Reading a nanobody interface on a DUF4399 protein

A glutamate stands out at this site on the DUF4399 domain-containing protein from Bacillaceae: it lies on a strand where nanobody arginines meet its charge and hydrophobic side chains rest against it. The structures and outcomes described here are all computed, with each mutant judged at its predicted interface rather than measured.

Target sequence: MTYKIVSFFIIFGTAGLMLYGHTANSHFISHLTENHSHRAVEAEEPVPELIIRLEETEGGYLLHEETEHFRFTRDEAVTPGGHGHLYVNGEREARVYAFPYALGELDPGTEITLVLADHEHRILTTGGYDISSNATIK

Starting nanobody: QVQLVESGGGLVQAEGSLRLSCLVSGDISESYILGWYRQAPGKQREFVARINSNGITLYADSVRGRFTISKDNSKKTLYLQMGSLQPEDTAVYYCRLFDWSIYWGQGTQVTVSS

Modelled complex:
Amino acid sequence: MTYKIVSFFIIFGTAGLMLYGHTANSHFISHLTENHSHRAVEAEEPVPELIIRLEETEGGYLLHEETEHFRFTRDEAVTPGGHGHLYVNGEREARVYAFPYALGELDPGTEITLVLADHEHRILTTGGYDISSNATIK
Amino acid sequence: QVQLVESGGGLVQAEGSLRLSCLVSGDISESYILGWYRQAPGKQREFVARINSNGITLYADSVRGRFTISKDNSKKTLYLQMGSLQPEDTAVYYCRLFDWSIYWGQGTQVTVSS
Repeated sequence: MTYKIVSFFIIFGTAGLMLYGHTANSHFISHLTENHSHRAVEAEEPVPELIIRLEETEGGYLLHEETEHFRFTRDEAVTPGGHGHLYVNGEREARVYAFPYALGELDPGTEITLVLADHEHRILTTGGYDISSNATIK
Repeated sequence: QVQLVESGGGLVQAEGSLRLSCLVSGDISESYILGWYRQAPGKQREFVARINSNGITLYADSVRGRFTISKDNSKKTLYLQMGSLQPEDTAVYYCRLFDWSIYWGQGTQVTVSS
């Protein structure tokens, strides 16, 4: 919970528990950071928007997207523009430039995340958060 | 078929507070972005705040620290809690949904007197 992070500084009285919880939380945060440890850049206004959805077909799932203030393209003259970093259950799987994108067959409960990146492969952020969207295989 | 209906606008004194609501009706997808925009007379509509389906928020610099966007999924309602209001916040406030298409509400007038 974000409020617990802010309240963390009551910590001198609970250093052992908070250090232990902090260490475990840091490993989780470090794991997420390593999965998203690519260079990052704060997006300029108007800040890009991204939504995704999954379509089930006979050949598996297709990933669809819509954006505002960003274009998926290899054309470096188009700005803001770039590609998506595709994650499946938190593991980086691909760079995606075009949609719909074929995901293949995936088990129910699989989490799909798409994160915007610029032409220099830097993850776009706003207020310290990746500009991303999630969907779950049903 | 998606409709957005704002409420909660009105006249308030400077430094006052107001809460806007936006009722979302119709079917929306799992992934979406809801937001508030505003338009003062003679100006272009400008971004105020947004929240995505995962709860991640973004604020315009002019309102950061004074306004709070939130949503109640069970009531299908988007909120904007506005504090420390100034005359410059006077505008028509619009609810916006990005869900494969862009939908706008009709707007609610907020007037901040000095």

Numbering is sequential along each chain, with no antibody scheme applied. The glutamate is target Glu49, which forms salt bridges with binder Arg50 in CDR2 and Arg96 in CDR3. Nearby, target Ile51 touches binder Ile33, Phe98 and Trp100, and those aromatic residues also reach the target strand running from His64 to Glu68. Each mutant is made from the best design so far, initially the starting nanobody, and compared with it.

1. Problem: What happens when F98Y adds a hydroxyl to a ring in CDR3? Solution: The mutation is predicted to be severely damaging. Binder Phe98 lies against target Glu49, Ile51, Glu66, Thr67 and Glu68, whereas the tyrosine mutant cannot be placed with confidence. The extra hydroxyl may be hard to fit or to bury here.

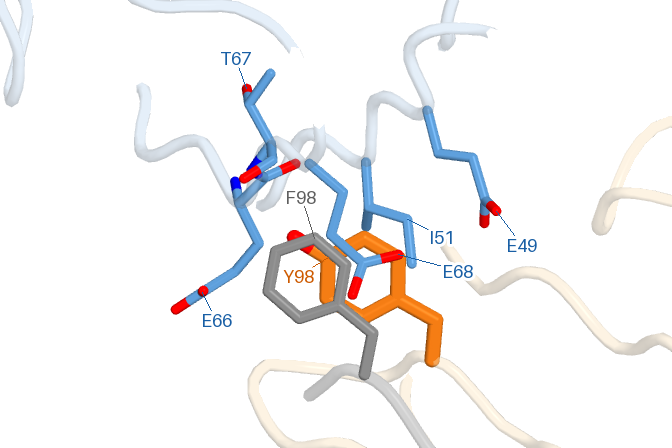
F98Y is shown with the old side chain in gray, the new one in orange, and target Glu49, Ile51, Glu66, Thr67 and Glu68 in blue. Each close-up shows one of several predicted models, with close polar atoms joined by dashes; the text counts only contacts that most of the models share.

2. Problem: How does S31N, trading a hydroxyl for an amide in CDR1, fare? Solution: It is predicted to be advantageous. Binder Ser31 hydrogen-bonds to target Ser133 and the Ile52 backbone. Asn31 keeps the Ile52 bond, exchanges Ser133 for the Asn134 backbone and rests against Ile51. Its longer amide, both donor and acceptor, probably bridges these strands better. This mutant becomes the best design so far.

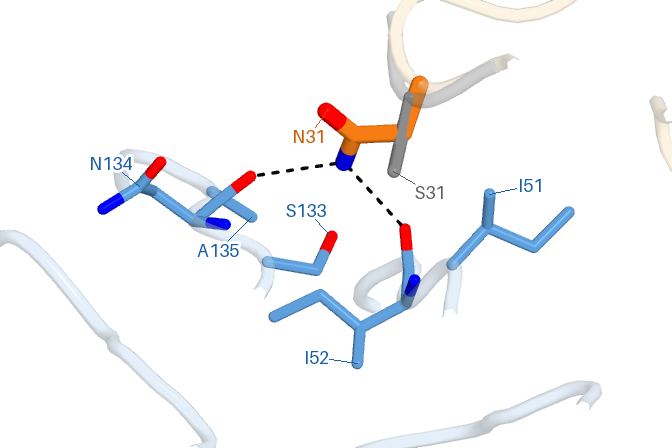
S31N appears beside target Ile51, Ile52, Ser133, Asn134 and Ala135.

3. Problem: What follows from N31I/I56R, with isoleucine in CDR1 and arginine in CDR2? Solution: The pair is predicted to be strongly damaging. Binder Ile31 touches target Ile51, Ile52 and Ala135 but lacks the amide's hydrogen bonds. Arg56 retains the contact with target Tyr129 and bonds to the Asp130 backbone, while binder Arg50 loses hold of target Val47. The losses plausibly outweigh the gains, though this mutant cannot separate the two mutations.

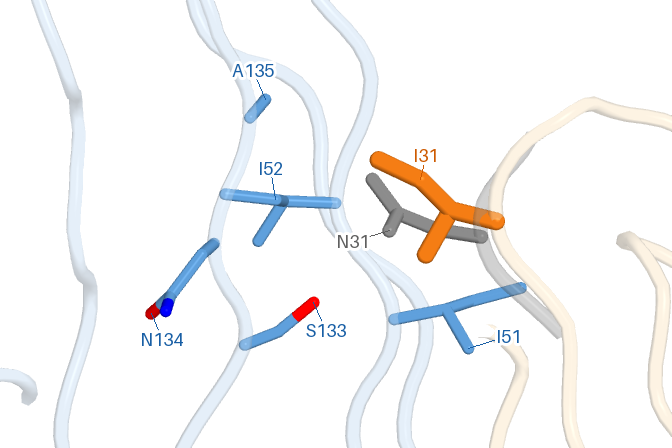
N31I is drawn with target Ile51, Ile52, Ser133, Asn134 and Ala135.

4. Problem: What about N31I/F98K, pairing that isoleucine with a lysine in CDR3? Solution: A very damaging effect is predicted. No reliable binding arrangement emerges to replace the hydrogen bonds of binder Asn31 and the packing of Phe98. Lysine might seem suited to the surrounding target glutamates, but it lacks a broad, flat face. Either mutation could be responsible.

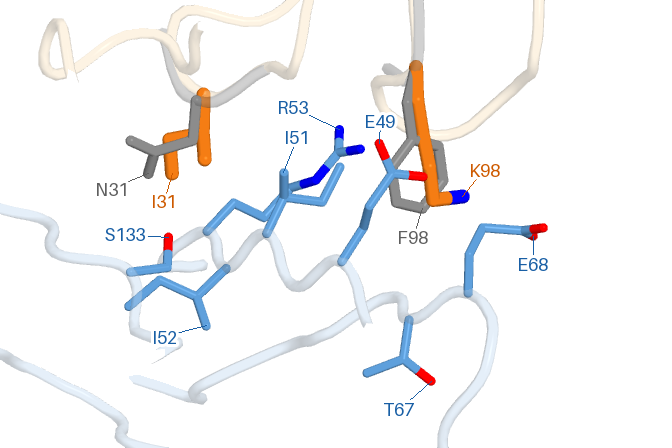
N31I/F98K is laid onto the earlier design's pose, near target Glu49, Ile51, Ile52, Thr67 and Glu68.

5. Problem: What does N31I do alone? Solution: It is predicted to be severely damaging. The binder side chain can no longer bond to the backbone of target Ile52 and Asn134, and the complex becomes uncertain. This mutation suffices for a large loss, so the previous two mutants say little about I56R or F98K individually.

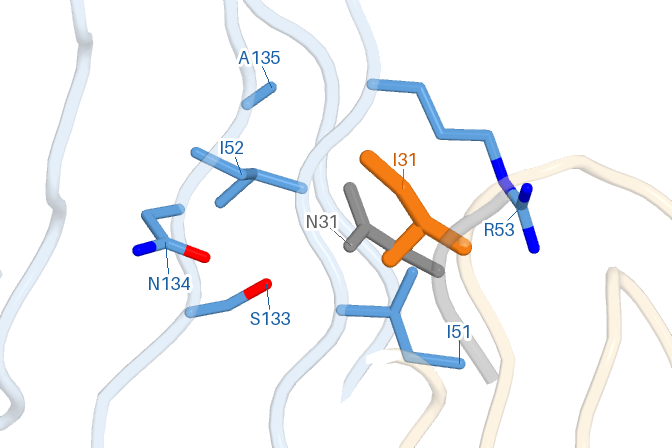
N31I is seen against target Ile51 to Arg53 and Ser133 to Ala135.

6. Problem: How does the design respond to S29D/W100E, which puts acids in CDR1 and CDR3? Solution: The combination is predicted to be highly damaging. Binder Ser29 has no lasting target contact, but Trp100 spreads across target Ile51, Ile52, Arg53, His64, Glu65 and Glu66. The mutant has no dependable pose. Replacing that ring with a negative charge near glutamates is the likelier cause, although it is not isolated.

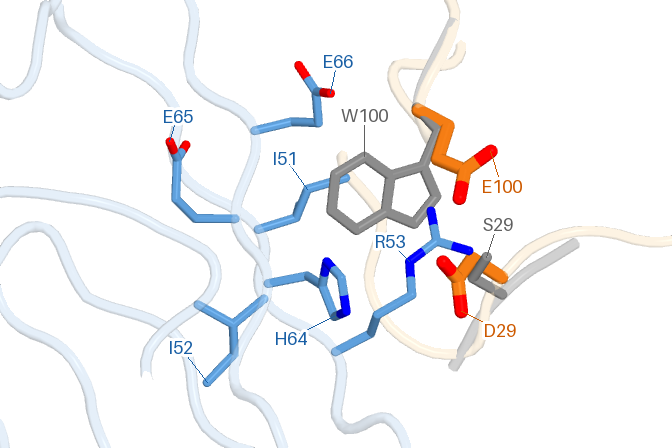
S29D/W100E is overlaid on the earlier pose, with target Ile51 to Arg53 and His64 to Glu66.

7. Problem: What if R50L/W100R removes an arginine from CDR2 and adds one to CDR3? Solution: The prediction is strongly damaging. Binder Arg50 pairs with target Glu49 and hydrogen-bonds to the backbone of Val47 and Pro48, neither of which a leucine side chain can do. The Trp100 ring disappears too, and the binder's placement is unclear. Both losses may contribute.

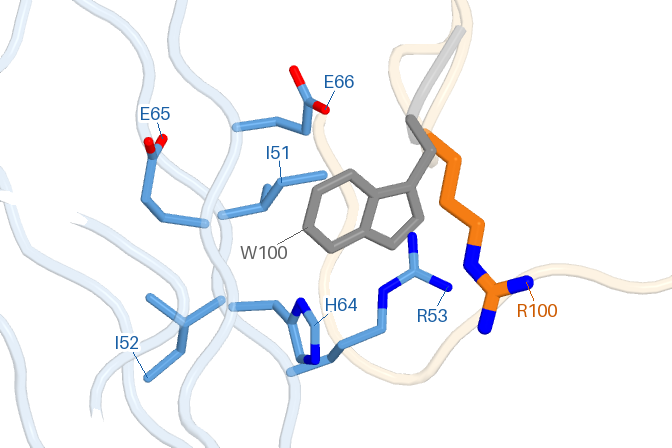
W100R is laid onto the earlier pose beside target Ile51, Arg53, His64 and Glu66.

8. Problem: What comes of I56Y, an aromatic substitution in CDR2? Solution: It is predicted to be tolerated, leaving the design about level. Binder Ile56 leans on target Tyr129, while Tyr56 finds no consistent partner. That contact therefore seems to contribute little. The best design so far keeps Ile56.

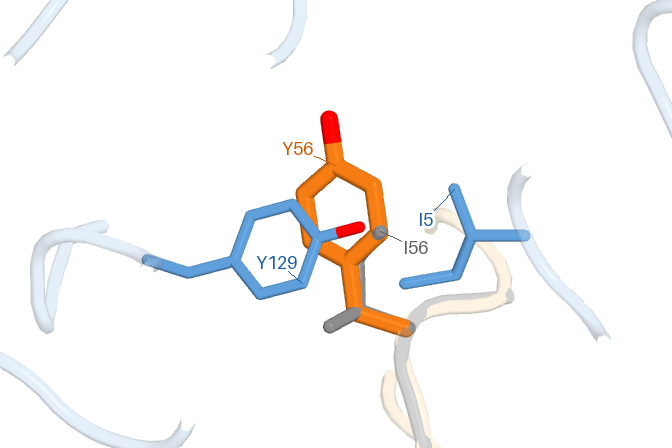
I56Y is shown with target Ile5 and Tyr129, the old binder laid onto the new pose.

9. Problem: How does N31Y/W100Q, adding a ring in CDR1 and removing one in CDR3, turn out? Solution: It is predicted to be very damaging. Binder Tyr31 gives up the asparagine's contacts, instead touching target Ala135 and making backbone-mediated bonds with Arg53 and Thr136. Of the tryptophan's partners, Gln100 keeps only Glu66, adding a backbone bond. Binder Ser29 and Asp99 engage target Arg53, but Arg50 loses target Val47 and Ile56 loses Tyr129. The binder appears to shift, with new bonds that fail to repay the lost fit.

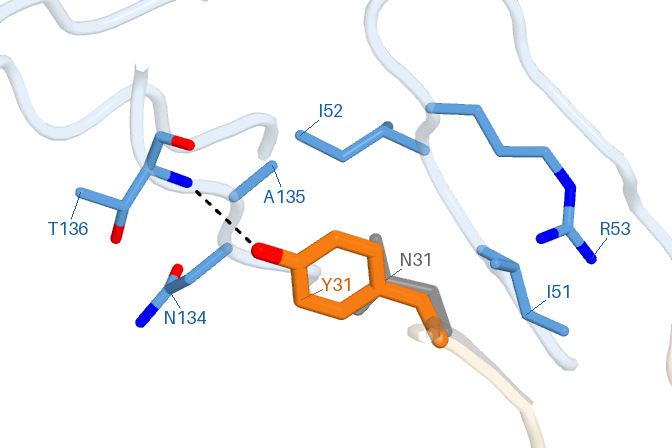
N31Y appears near target Ile51, Arg53, Ala135 and Thr136, with the old binder laid onto the new pose.

10. Problem: What is the effect of N31V, a compact branched residue in CDR1? Solution: Valine is predicted to be severely damaging, and the complex cannot be modelled reliably. Like isoleucine, it cannot reproduce the amide's bonds to target Ile52 and Asn134. Since valine is close to asparagine in size, lost polarity or branching near the backbone seems a better explanation than bulk.

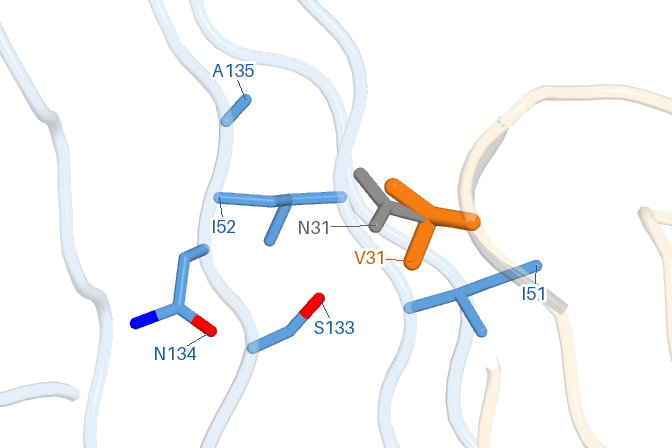
N31V is superimposed on the earlier pose beside target Ile51, Ile52 and Asn134.

11. Problem: Where does E30D/F98S, shortening side chains in CDR1 and CDR3, lead? Solution: Together the mutations are predicted to be highly damaging. Binder Glu30 forms a salt bridge with target Lys138, which aspartate may struggle to reach. Serine offers little of the surface that Phe98 lays against target Glu49 and Glu66 to Glu68. With no trustworthy pose, each mutation's share remains open.

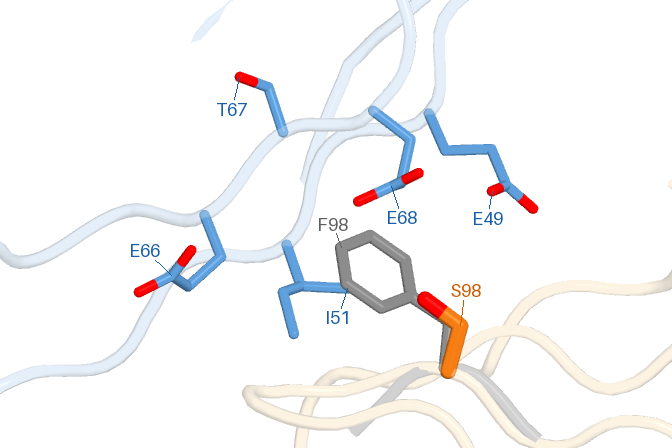
F98S is placed on the earlier pose among target Glu49, Ile51, Glu66, Thr67 and Glu68.

12. Problem: What happens when I33V trims one carbon from a CDR1 side chain? Solution: This small change is predicted to be strongly damaging. Binder Ile33 sits against target Glu49 and Ile51, whereas Val33 only grazes them. Isoleucine's extra reach probably fills space at the heart of the interface.

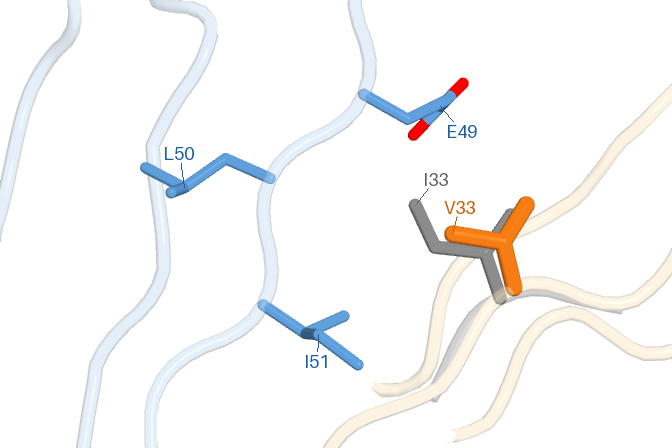
I33V is drawn next to target Glu49, Leu50 and Ile51.

13. Problem: How does S29E/I56W, enlarging residues in CDR1 and CDR2, compare? Solution: A very damaging result is predicted. Binder Glu29 brushes target Arg53, where serine had no regular partner. Trp56 loses target Tyr129 and only skims Asp130 and Ser132. Because I56Y gives up Tyr129 without a clear penalty, these contacts do not explain the size of the loss.

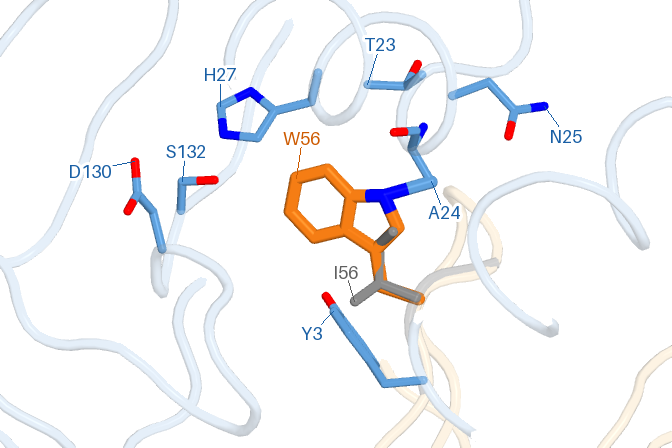
I56W is shown with target residues including Asp130 and Ser132, the old binder laid onto the new pose.

14. Problem: What does R50L/F98D, with leucine in CDR2 and aspartate in CDR3, bring? Solution: It is predicted to be severely damaging, with no convincing complex. Binder Arg50 and Phe98 both contact target Glu49. The mutations remove a complementary charge and put an acid among target glutamates, so lost attraction, lost packing and repulsion could all play a part.

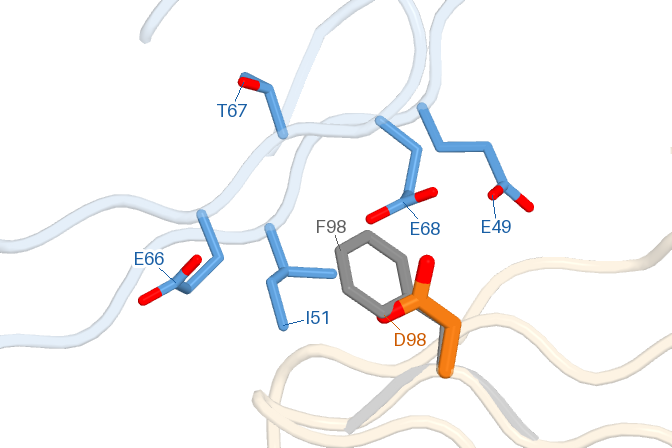
F98D is overlaid on the earlier pose with target Glu49, Ile51 and Glu66 to Glu68.

15. Problem: What results from N31V/T57A, combining valine in CDR1 with alanine in CDR2? Solution: The pair is predicted to be highly damaging. Binder Thr57 has no persistent target contact, and the mutant's position is uncertain. N31V alone behaves similarly, so losing the amide's bonds to the target backbone could account for the outcome.

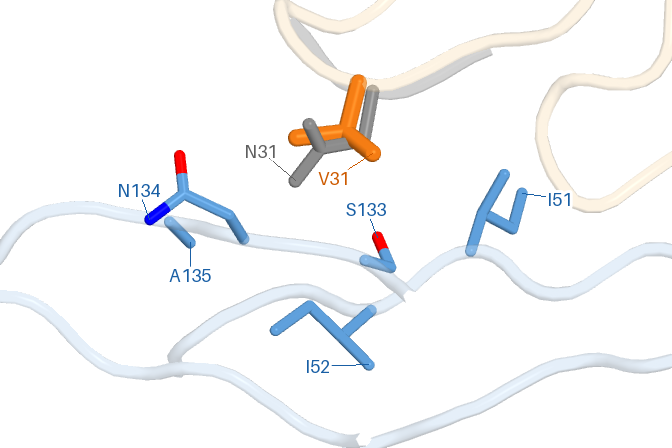
N31V is pictured with target Ile51, Ile52, Ser133, Asn134 and Ala135.

16. Problem: What happens when D99G/S101G removes two side chains in CDR3? Solution: The pair is predicted to be strongly advantageous. Binder Asp99 only grazes target Ile51, and Gly99 lightly touches Ile51 and Glu66. Ser101 has no stable partner, but Gly101 and the neighbouring Trp100 both gain backbone hydrogen bonds to target Glu66. Glycine's flexibility may let the loop settle against this strand, and removing an acid near glutamates may help. Neither mutation is tested alone, and both are carried forward.

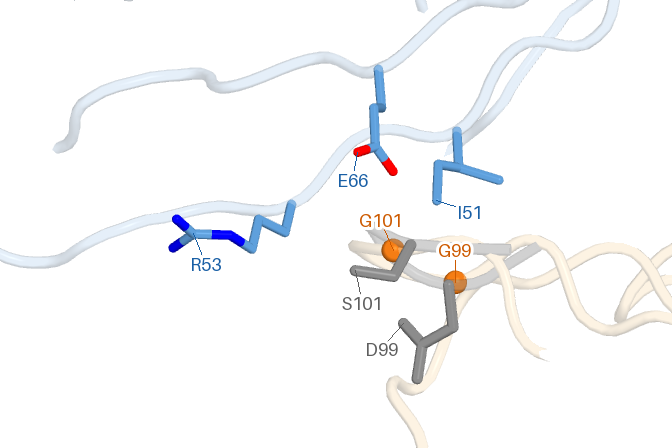
D99G/S101G is shown beside target Ile51, Arg53 and Glu66.

The best design overall is S31N/D99G/S101G, a combination predicted to be strongly advantageous over the start, with a confidently modelled interface.

Final nanobody: QVQLVESGGGLVQAEGSLRLSCLVSGDISENYILGWYRQAPGKQREFVARINSNGITLYADSVRGRFTISKDNSKKTLYLQMGSLQPEDTAVYYCRLFGWGIYWGQGTQVTVSS

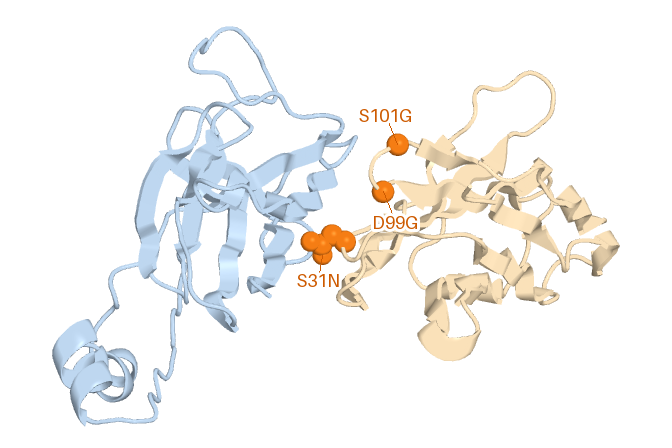
The whole final complex shows the target in pale blue, the binder in pale orange and the S31N/D99G/S101G changes as orange spheres.

What, then, does this target want? The predictions favor close packing around target Glu49 and Ile51, together with hydrogen bonds to exposed backbone. In the binder's CDR1, that means asparagine at 31 to bridge target Ile52 and Asn134, and the full reach of isoleucine at 33. In CDR3, they favor phenylalanine at 98 and tryptophan at 100 flanked by glycines, with the loop's backbone bonding to target Glu66. Binder Arg50 and Arg96 complement the charge of target Glu49. The case for Arg50 and Trp100 rests on contacts and double mutants, and that for Arg96 on contacts alone. Binder position 56 seems less demanding, accepting tyrosine.

The predictions disfavor branched hydrophobic residues at 31, a shorter side chain at 33 and even an added hydroxyl at 98. Every combination that replaces Arg50, Phe98 or Trp100 is also predicted to be strongly damaging.